# Design review: a minibinder against a HicB family protein

## The starting design and how it sits

The starting design is an 86-residue helical minibinder that lays its first and third helices against a HicB family protein from Nonomuraea cavernae.

Target sequence: MTQQISVIIDVTRQDGYWNGIPRDTPGSGAGRTLAELEEELSAIMPLMLGCEPDEVELVYNYTGLPQEVRQDLERFRTLREQRDQIEESLRKIGSRVATRLKKEKVTDEDTGRLLGGLSRQRVGQLRAG

Starting binder sequence: MDRNKRKQIRKLLKSQKKMLERVENLQERNVRFSEEDERFFKHAEATFKSILRKFEKGEDVSKEEYKELAENYRKLAELMERISRR

Backbone model:
């Protein structure tokens, strides 16, 4: 069983740097990119906590961004999840249609037309799974 | 000194150097610090140099020392945040 310590990092942006401030752990990190910030905090937080790097999970909270930006980011993430769910449903339904119409000896070209303009290559991809 | 801990301390020292350079750059741009903030900056710089010197010689950096570096970093970050709000 992996023991995991979650460290919440409040992230602000100043003078072209991302600054990460852990809520309940000593230390801070900074980077010109978020990747740089993560690299720094991933090394420092286990040292401060006295544990191994793989025992720490960093959770970033972008409190330093404007509220309307944070709201738009949350909406964007939600819409992406909805899009992914819709795409999964379309793949499942499309696969069933492509499979059934193959048994009815309908060409993949015609099946694509029935599915709203998909290419015959896409119909084959849907049937294959 | 543990090899993994040595790598972690090296990154902490690198982070300190970057933060001190950021504060120094603000001073070069004529951003005025209070007397107390300037004394703290000089203290943080001296502490960093002392611990870096030990680290480069291969001496052990104690838990108290690297925790002091981390606390100094936090205070420097708070100073930077106060100044940028002006």

All structures and outcomes described here are computed predictions, plausible but untested by experiment.

Binder helix 1 follows a target helix. Its K5, Q8 and I9 gather around target L47, and its L12 rests on target I44. Binder K11 forms a salt bridge with target E39, binder S15 hydrogen-bonds to target E40, and farther along, binder R22 lies against Y17 on a target strand.

On helix 3, binder Y66 covers target L47 and M48, and binder A70 fits against target P26 and M48. Binder Y73 and R74 engage the target's backbone in and around the loop that holds P26, while binder E81 meets target Q14. Each variant is made from, and compared with, the best design so far, called the current lead.

## The target's strands and adjoining loop

R22E/R74Y ranks lower than the starting design. In the lead, binder R22 leans on target Y17, and binder R74 hydrogen-bonds to the backbone of target P22, T25 and G27. The variant has no reliable placement, so its contacts are unknown. Glutamate reverses one charge and tyrosine brings a bulky ring to the loop, and either could contribute.

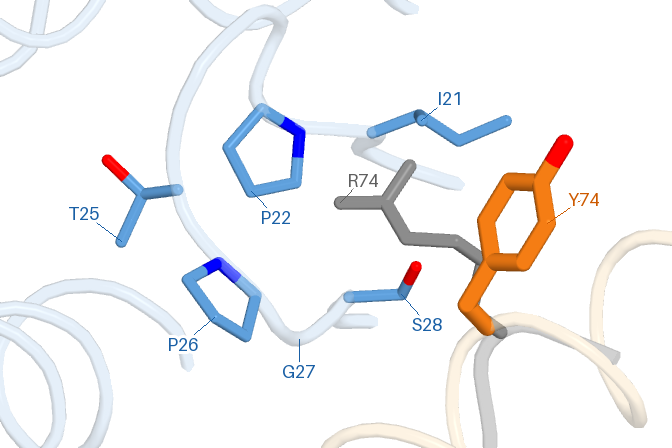
R74Y, with the variant laid onto the earlier design's pose near target I21, P22 and T25 to S28; in close-ups the old side chain is gray, the new one orange and target residues blue. Throughout, dashed lines are the polar contacts of just the one model drawn; some don't hold up in repeat predictions, and the text doesn't count them.

R22Q alone is predicted to weaken binding. The complex becomes too uncertain to show whether glutamine still reaches target Y17. Arginine's long side chain and flat, charged guanidinium group, which suits an aromatic neighbor, probably matter here.

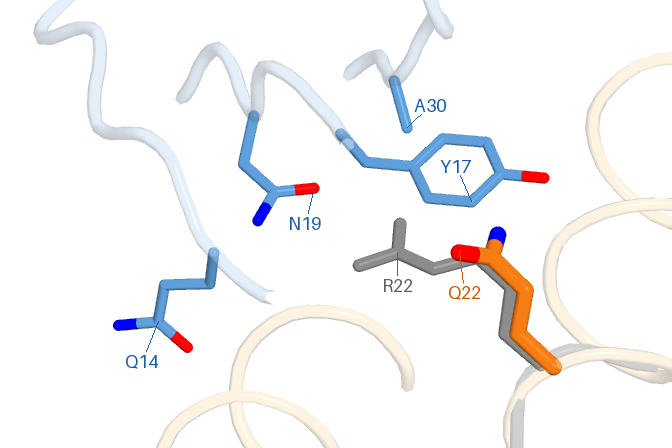
R22Q with target Q14, Y17, N19 and A30.

## The hydrophobic patch

L12A/A70L brings a predicted loss. Binder L12 normally covers target I44, and binder A70 sits close to target P26 and M48. With no dependable pose for the variant, the explanation is an inference: alanine may leave a hollow at one site, or leucine may crowd the other.

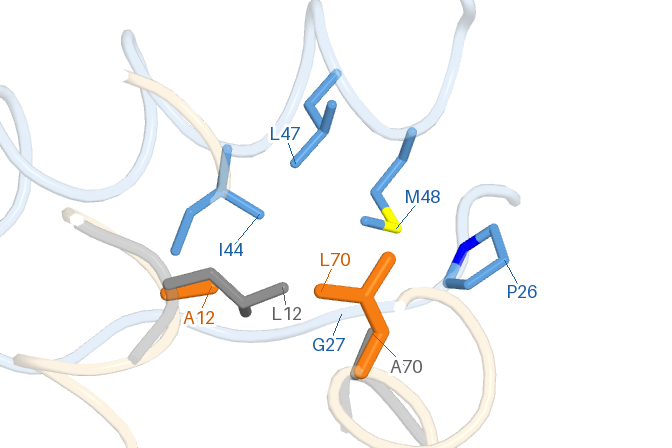
A70L and L12A, laid onto the earlier design's pose, with target P26, G27, I44, L47 and M48.

Y66W/R74I is predicted to diminish binding. It replaces the ring covering target L47 and M48 along with the arginine bonded to the target loop, and no clear docking emerges. Tryptophan may be too bulky, and isoleucine's side chain cannot hydrogen-bond, but the two effects cannot be separated.

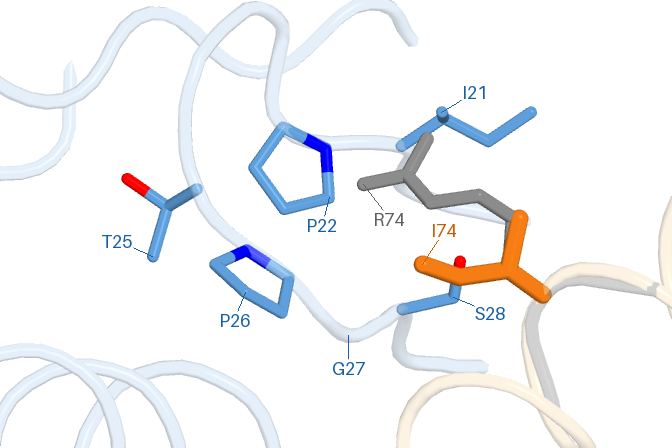
R74I, laid onto the earlier design's pose, beside target I21, P22 and T25 to S28.

## Polar contacts on the target's helix and strand

S15P ranks below the current lead. Serine's hydroxyl bonds to target E40, whereas the proline variant finds no settled position. Proline removes that hydroxyl and tends to disrupt a helix, so the cost may lie in the binder's fold as well as in the contact.

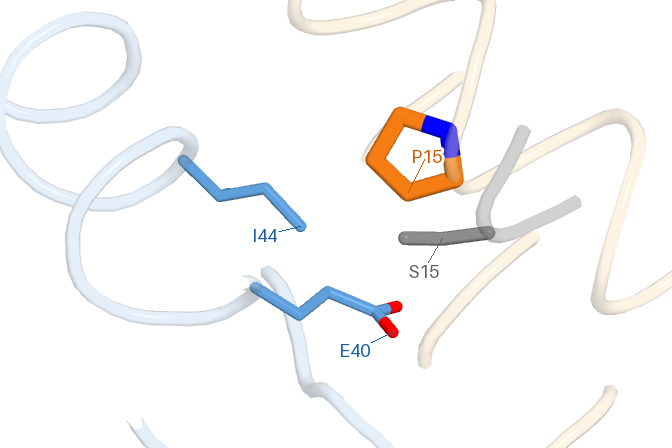
S15P with target E40 and I44.

For K11F/E81P, the prediction is weaker binding. Binder K11 pairs with target E39 and touches target A43, and binder E81 rests on target Q14; neither replacement can be placed with confidence. Losing the salt bridge and putting proline into helix 3 are both plausible causes.

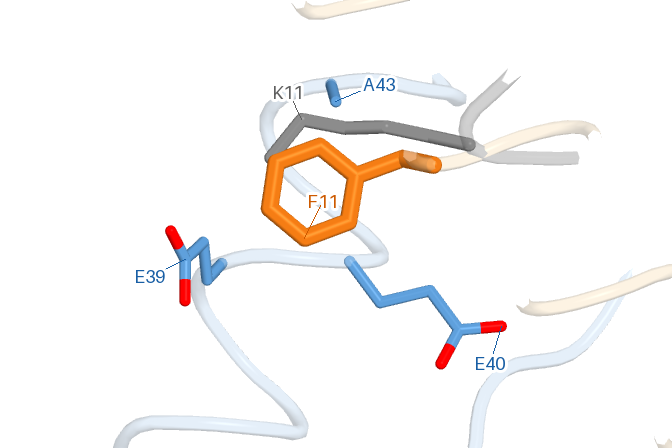
K11F with target E39, E40 and A43.

E81N leaves predicted binding about the same. The shorter, neutral asparagine only grazes target Q14, which suggests that neither glutamate's charge nor its fuller contact is essential in this design. The starting design remains the current lead.

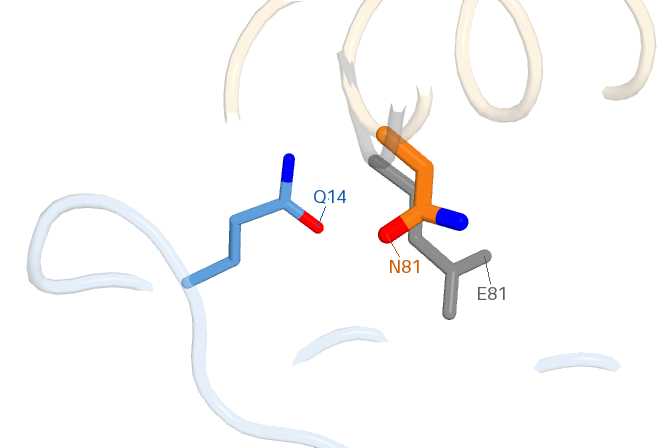
E81N beside target Q14.

## In and around the target's helical face

N4Q/K67L is predicted to boost binding. Binder N4, on helix 1, has no consistent partner, but the longer Q4 reaches target P53. On helix 3, binder K67 only brushes target M48, while L67 settles against target P26. Both substitutions add contact with a proline's nonpolar ring, so either may help by widening the interface. Both are carried forward in the new lead.

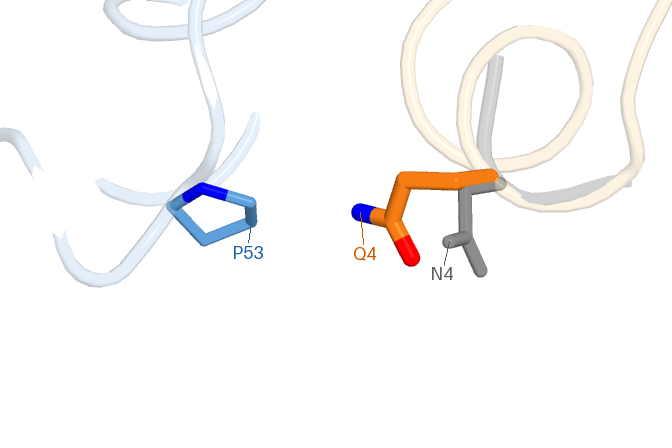
N4Q beside target P53.

K11H/S15K produces a large predicted loss. In the current lead, binder K11 bridges to target E39, and binder S15 bonds to target E40; the variant has no trustworthy pose. Histidine is shorter than lysine and mostly uncharged, making it a poor substitute in a salt bridge. Lysine at binder position 15 might seem to suit the acidic surface, but it may not fit where serine does.

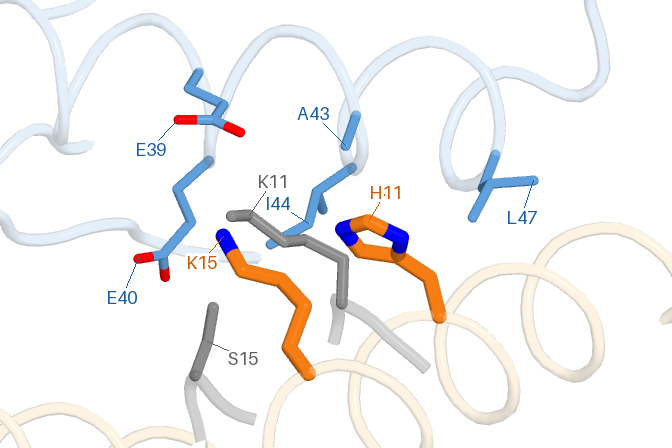
K11H and S15K with target E39, E40, A43, I44 and L47.

## Across the strands, loop and hydrophobic patch

R22K/R74Q ranks far lower than the current lead. In that lead, binder R22 lies on target Y17 and hydrogen-bonds to target N19, while binder R74 holds the backbone of target P22, T25 and G27. Where the variant sits is unclear. Lysine keeps the charge at position 22 without the flat guanidinium group, and glutamine at position 74 is neutral and shorter. Either may fail to reproduce the earlier geometry.

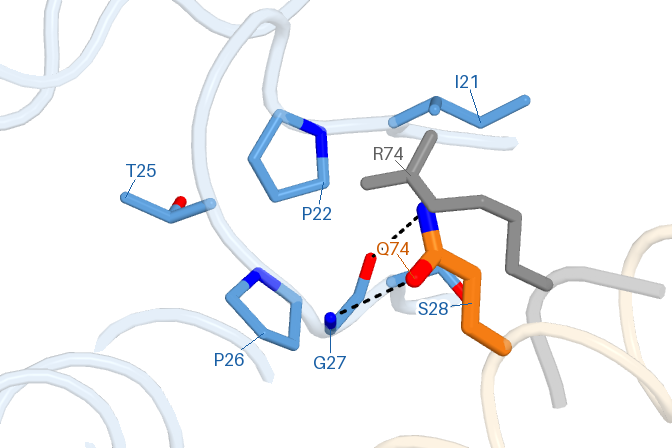
R74Q beside target I21, P22 and T25 to S28.

L12V/Y66A is predicted to weaken binding. It trims the binder side chains that cover target I44, L47 and M48, and the docking becomes uncertain. Poorer burial of this hydrophobic patch is the likely reason, although the share of each substitution is unknown.

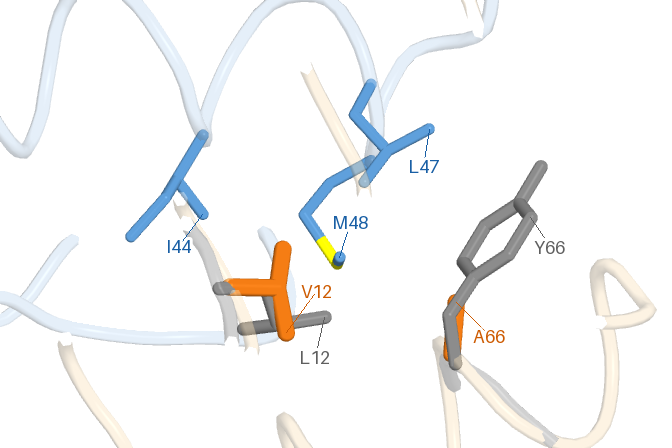
L12V and Y66A, laid onto the earlier design's pose, with target I44, L47 and M48.

M19F gives a predicted gain. Binder M19, on helix 1, makes no lasting contact with the target, and the phenylalanine only skims target N19. Helix 3 changes its contacts too: binder L67 trades target P26 for M48, binder A70 gains a backbone-to-backbone hydrogen bond with target G27, and binder R74 switches one backbone partner from target G27 to R23. The ring's faint direct contact hardly explains the gain, but its rigid bulk may adjust how the helices sit. M19F is carried forward.

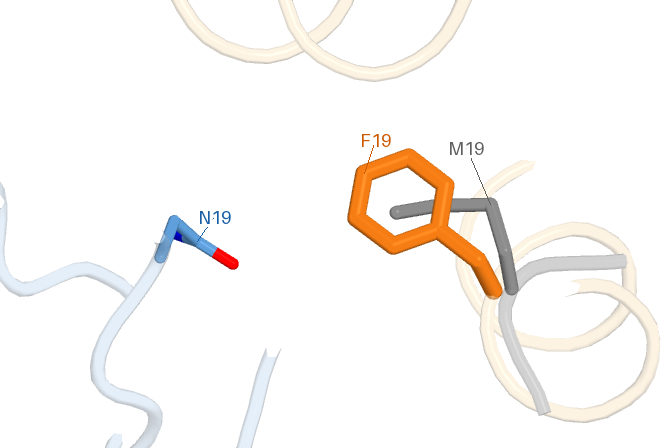
Binder M19F beside target N19.

With R29K, predicted binding is essentially unchanged. Neither arginine nor lysine at this helix 1 position keeps a steady hold on the target, and both are positive, so little effect is to be expected. The current lead retains R29.

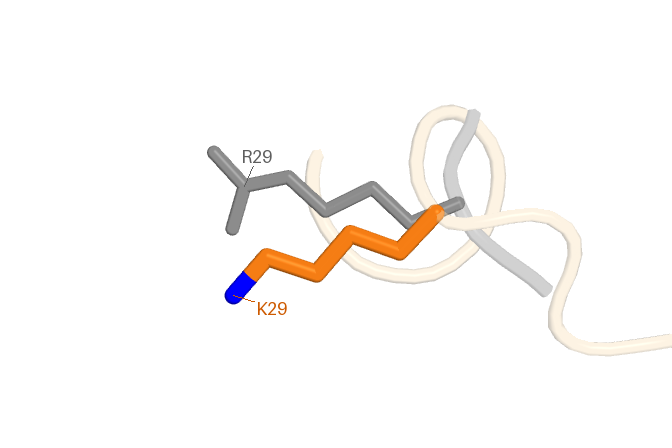
R29K, with no target residue near enough to be drawn.

## The loop and the strand surface

R74T/S84G is predicted to strengthen binding. Binder R74 lies against target I21 and bonds to the backbone of target P22, R23 and T25, whereas the much smaller T74 bonds to the backbone of target G27. Near the end of helix 3, binder G84 keeps only a trace of serine's contact with target Q14. Elsewhere, binder E71 comes to rest on target P26, while binder Q8 loses its bond to the backbone of target A43, and binder L67 and E81 ease away from target M48 and T12, respectively.

A compact polar side chain at position 74 may let helix 3 sit more comfortably against the loop while still bonding to it. Neither substitution is tested alone, so the credit cannot be assigned. Both join the current lead.

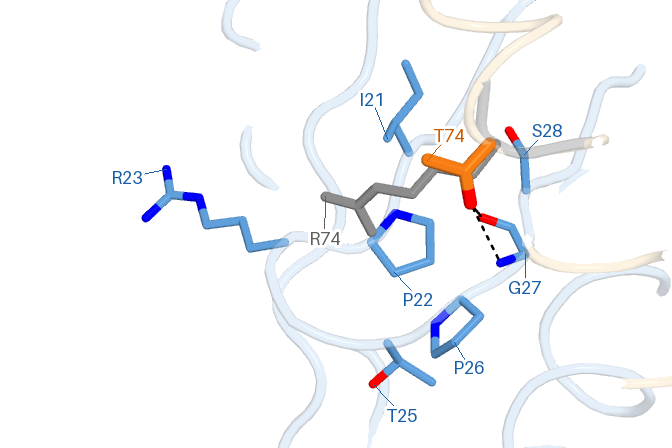
R74T with target I21 to R23 and T25 to S28.

R22Q/L67M ranks lower. Binder Q22 keeps arginine's contacts with target Y17 and N19 and also reaches target Q14. Binder M67 lies against target P26 and M48, where leucine only grazes M48. Along helix 1, binder Q8 and K11 gain contacts, but binder Q4 loses a hydrogen bond to target E52, and binder I9 and S15 lose their packing against target L47 and E40. A less favorable seating of helix 1 may outweigh the added contacts.

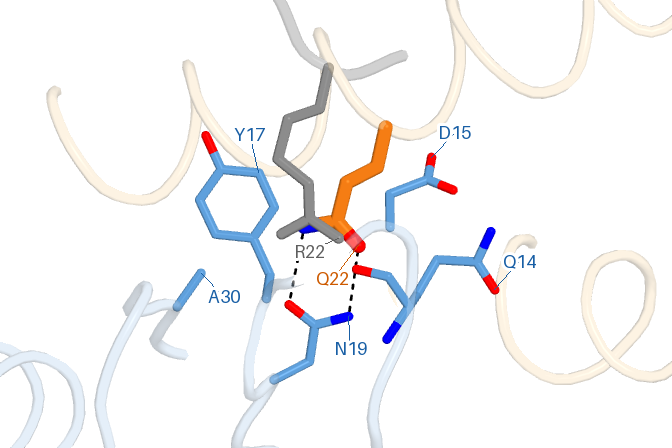
R22Q, from the R22Q/L67M variant, with target Q14, D15, Y17, N19 and A30.

R22Q by itself, now made in the current lead, brings a large predicted loss. Glutamine still touches target Y17 and bonds to target N19, so the local contacts do not explain the result. Binder Q8, K11 and S15 pick up new contacts, but the same ones as before vanish at target E52, L47 and E40. Arginine's charge and reach may help position the whole helix. The milder loss with L67M present hints that methionine partly compensates.

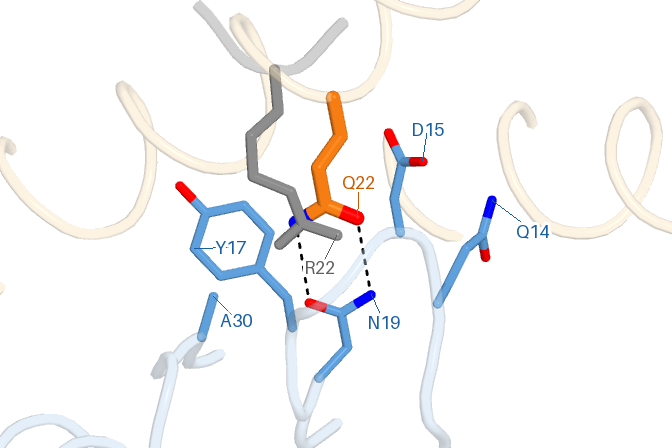
R22Q with target Q14, D15, Y17, N19 and A30.

R22Q/E45K is predicted to diminish binding. Binder Q22 again keeps target Y17 and N19, and position 45, on binder helix 2, has no regular target partner as either glutamate or lysine. Binder Q8 and S15 gain bonds to the target's backbone, while binder Q4 lets go of target E52 and P53, and binder I9 leaves target L47. The loss is smaller than with R22Q alone, perhaps because E45K makes the binder more positive overall opposite an acidic site. The current lead stands.

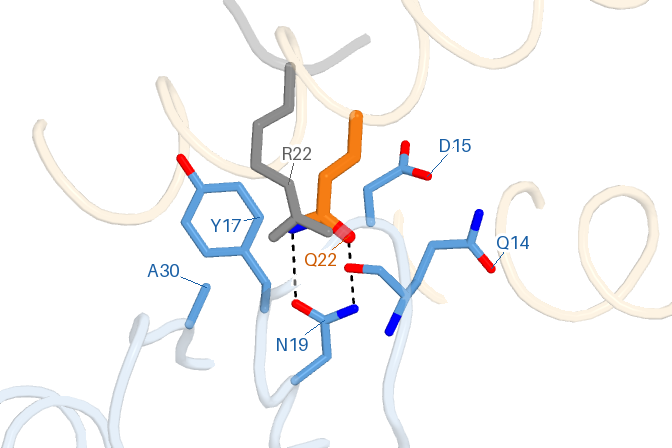
R22Q, from the R22Q/E45K variant, with target Q14, D15, Y17, N19 and A30.

## The whole interface

The best design overall is N4Q/M19F/K67L/R74T/S84G. It ranks far higher than the starting design, and its interface is predicted with confidence.

Final binder sequence: MDRQKRKQIRKLLKSQKKFLERVENLQERNVRFSEEDERFFKHAEATFKSILRKFEKGEDVSKEEYLELAENYTKLAELMERIGRR

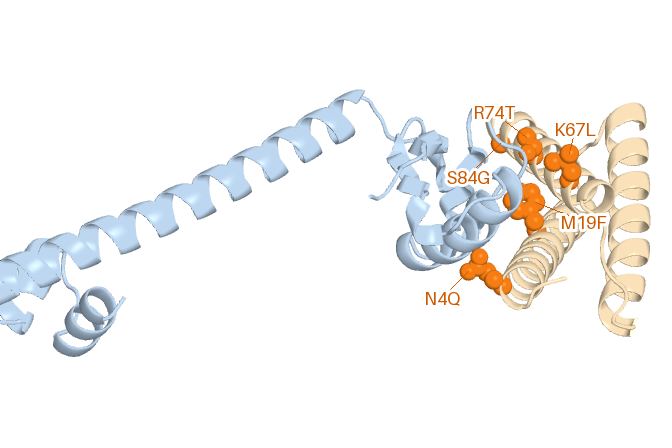
The final complex, with the target pale blue, the binder pale orange and the side chains that differ from the start as orange spheres.

The predictions favor a binder that covers target I44, L47 and M48 with well-fitted nonpolar surface: leucine at binder position 12, tyrosine at 66 and a small alanine at 70, supported by I9. Beside that patch, they favor lysine at binder position 11 for target E39, and a small hydrogen-bonding serine at 15 for target E40. Arginine at binder position 22, against target Y17 and N19, is the best-supported preference, since every variant that replaces it ranks lower.

Phenylalanine is favored over methionine at binder position 19, where it lies on target A30 in the final model. Glutamine at 4 for target E52 and P53, leucine at 67, threonine at 74 for the backbone of target G27, and glycine at 84 all belong to predicted gains, though only as members of pairs. Binder positions 29 and 81 tolerate the substitutions tried, but in the final model R29 pairs with target D15 and E81 bonds to target T12, so that tolerance may not carry over.

The predictions argue against proline in the contacting helices and against giving up the salt bridge to target E39. Paired variants also count against resizing the side chains over the hydrophobic patch, and against a bulky or purely nonpolar residue at binder position 74. Keeping a residue's own contacts is not always enough to preserve predicted binding, because one substitution can alter contacts along an entire helix.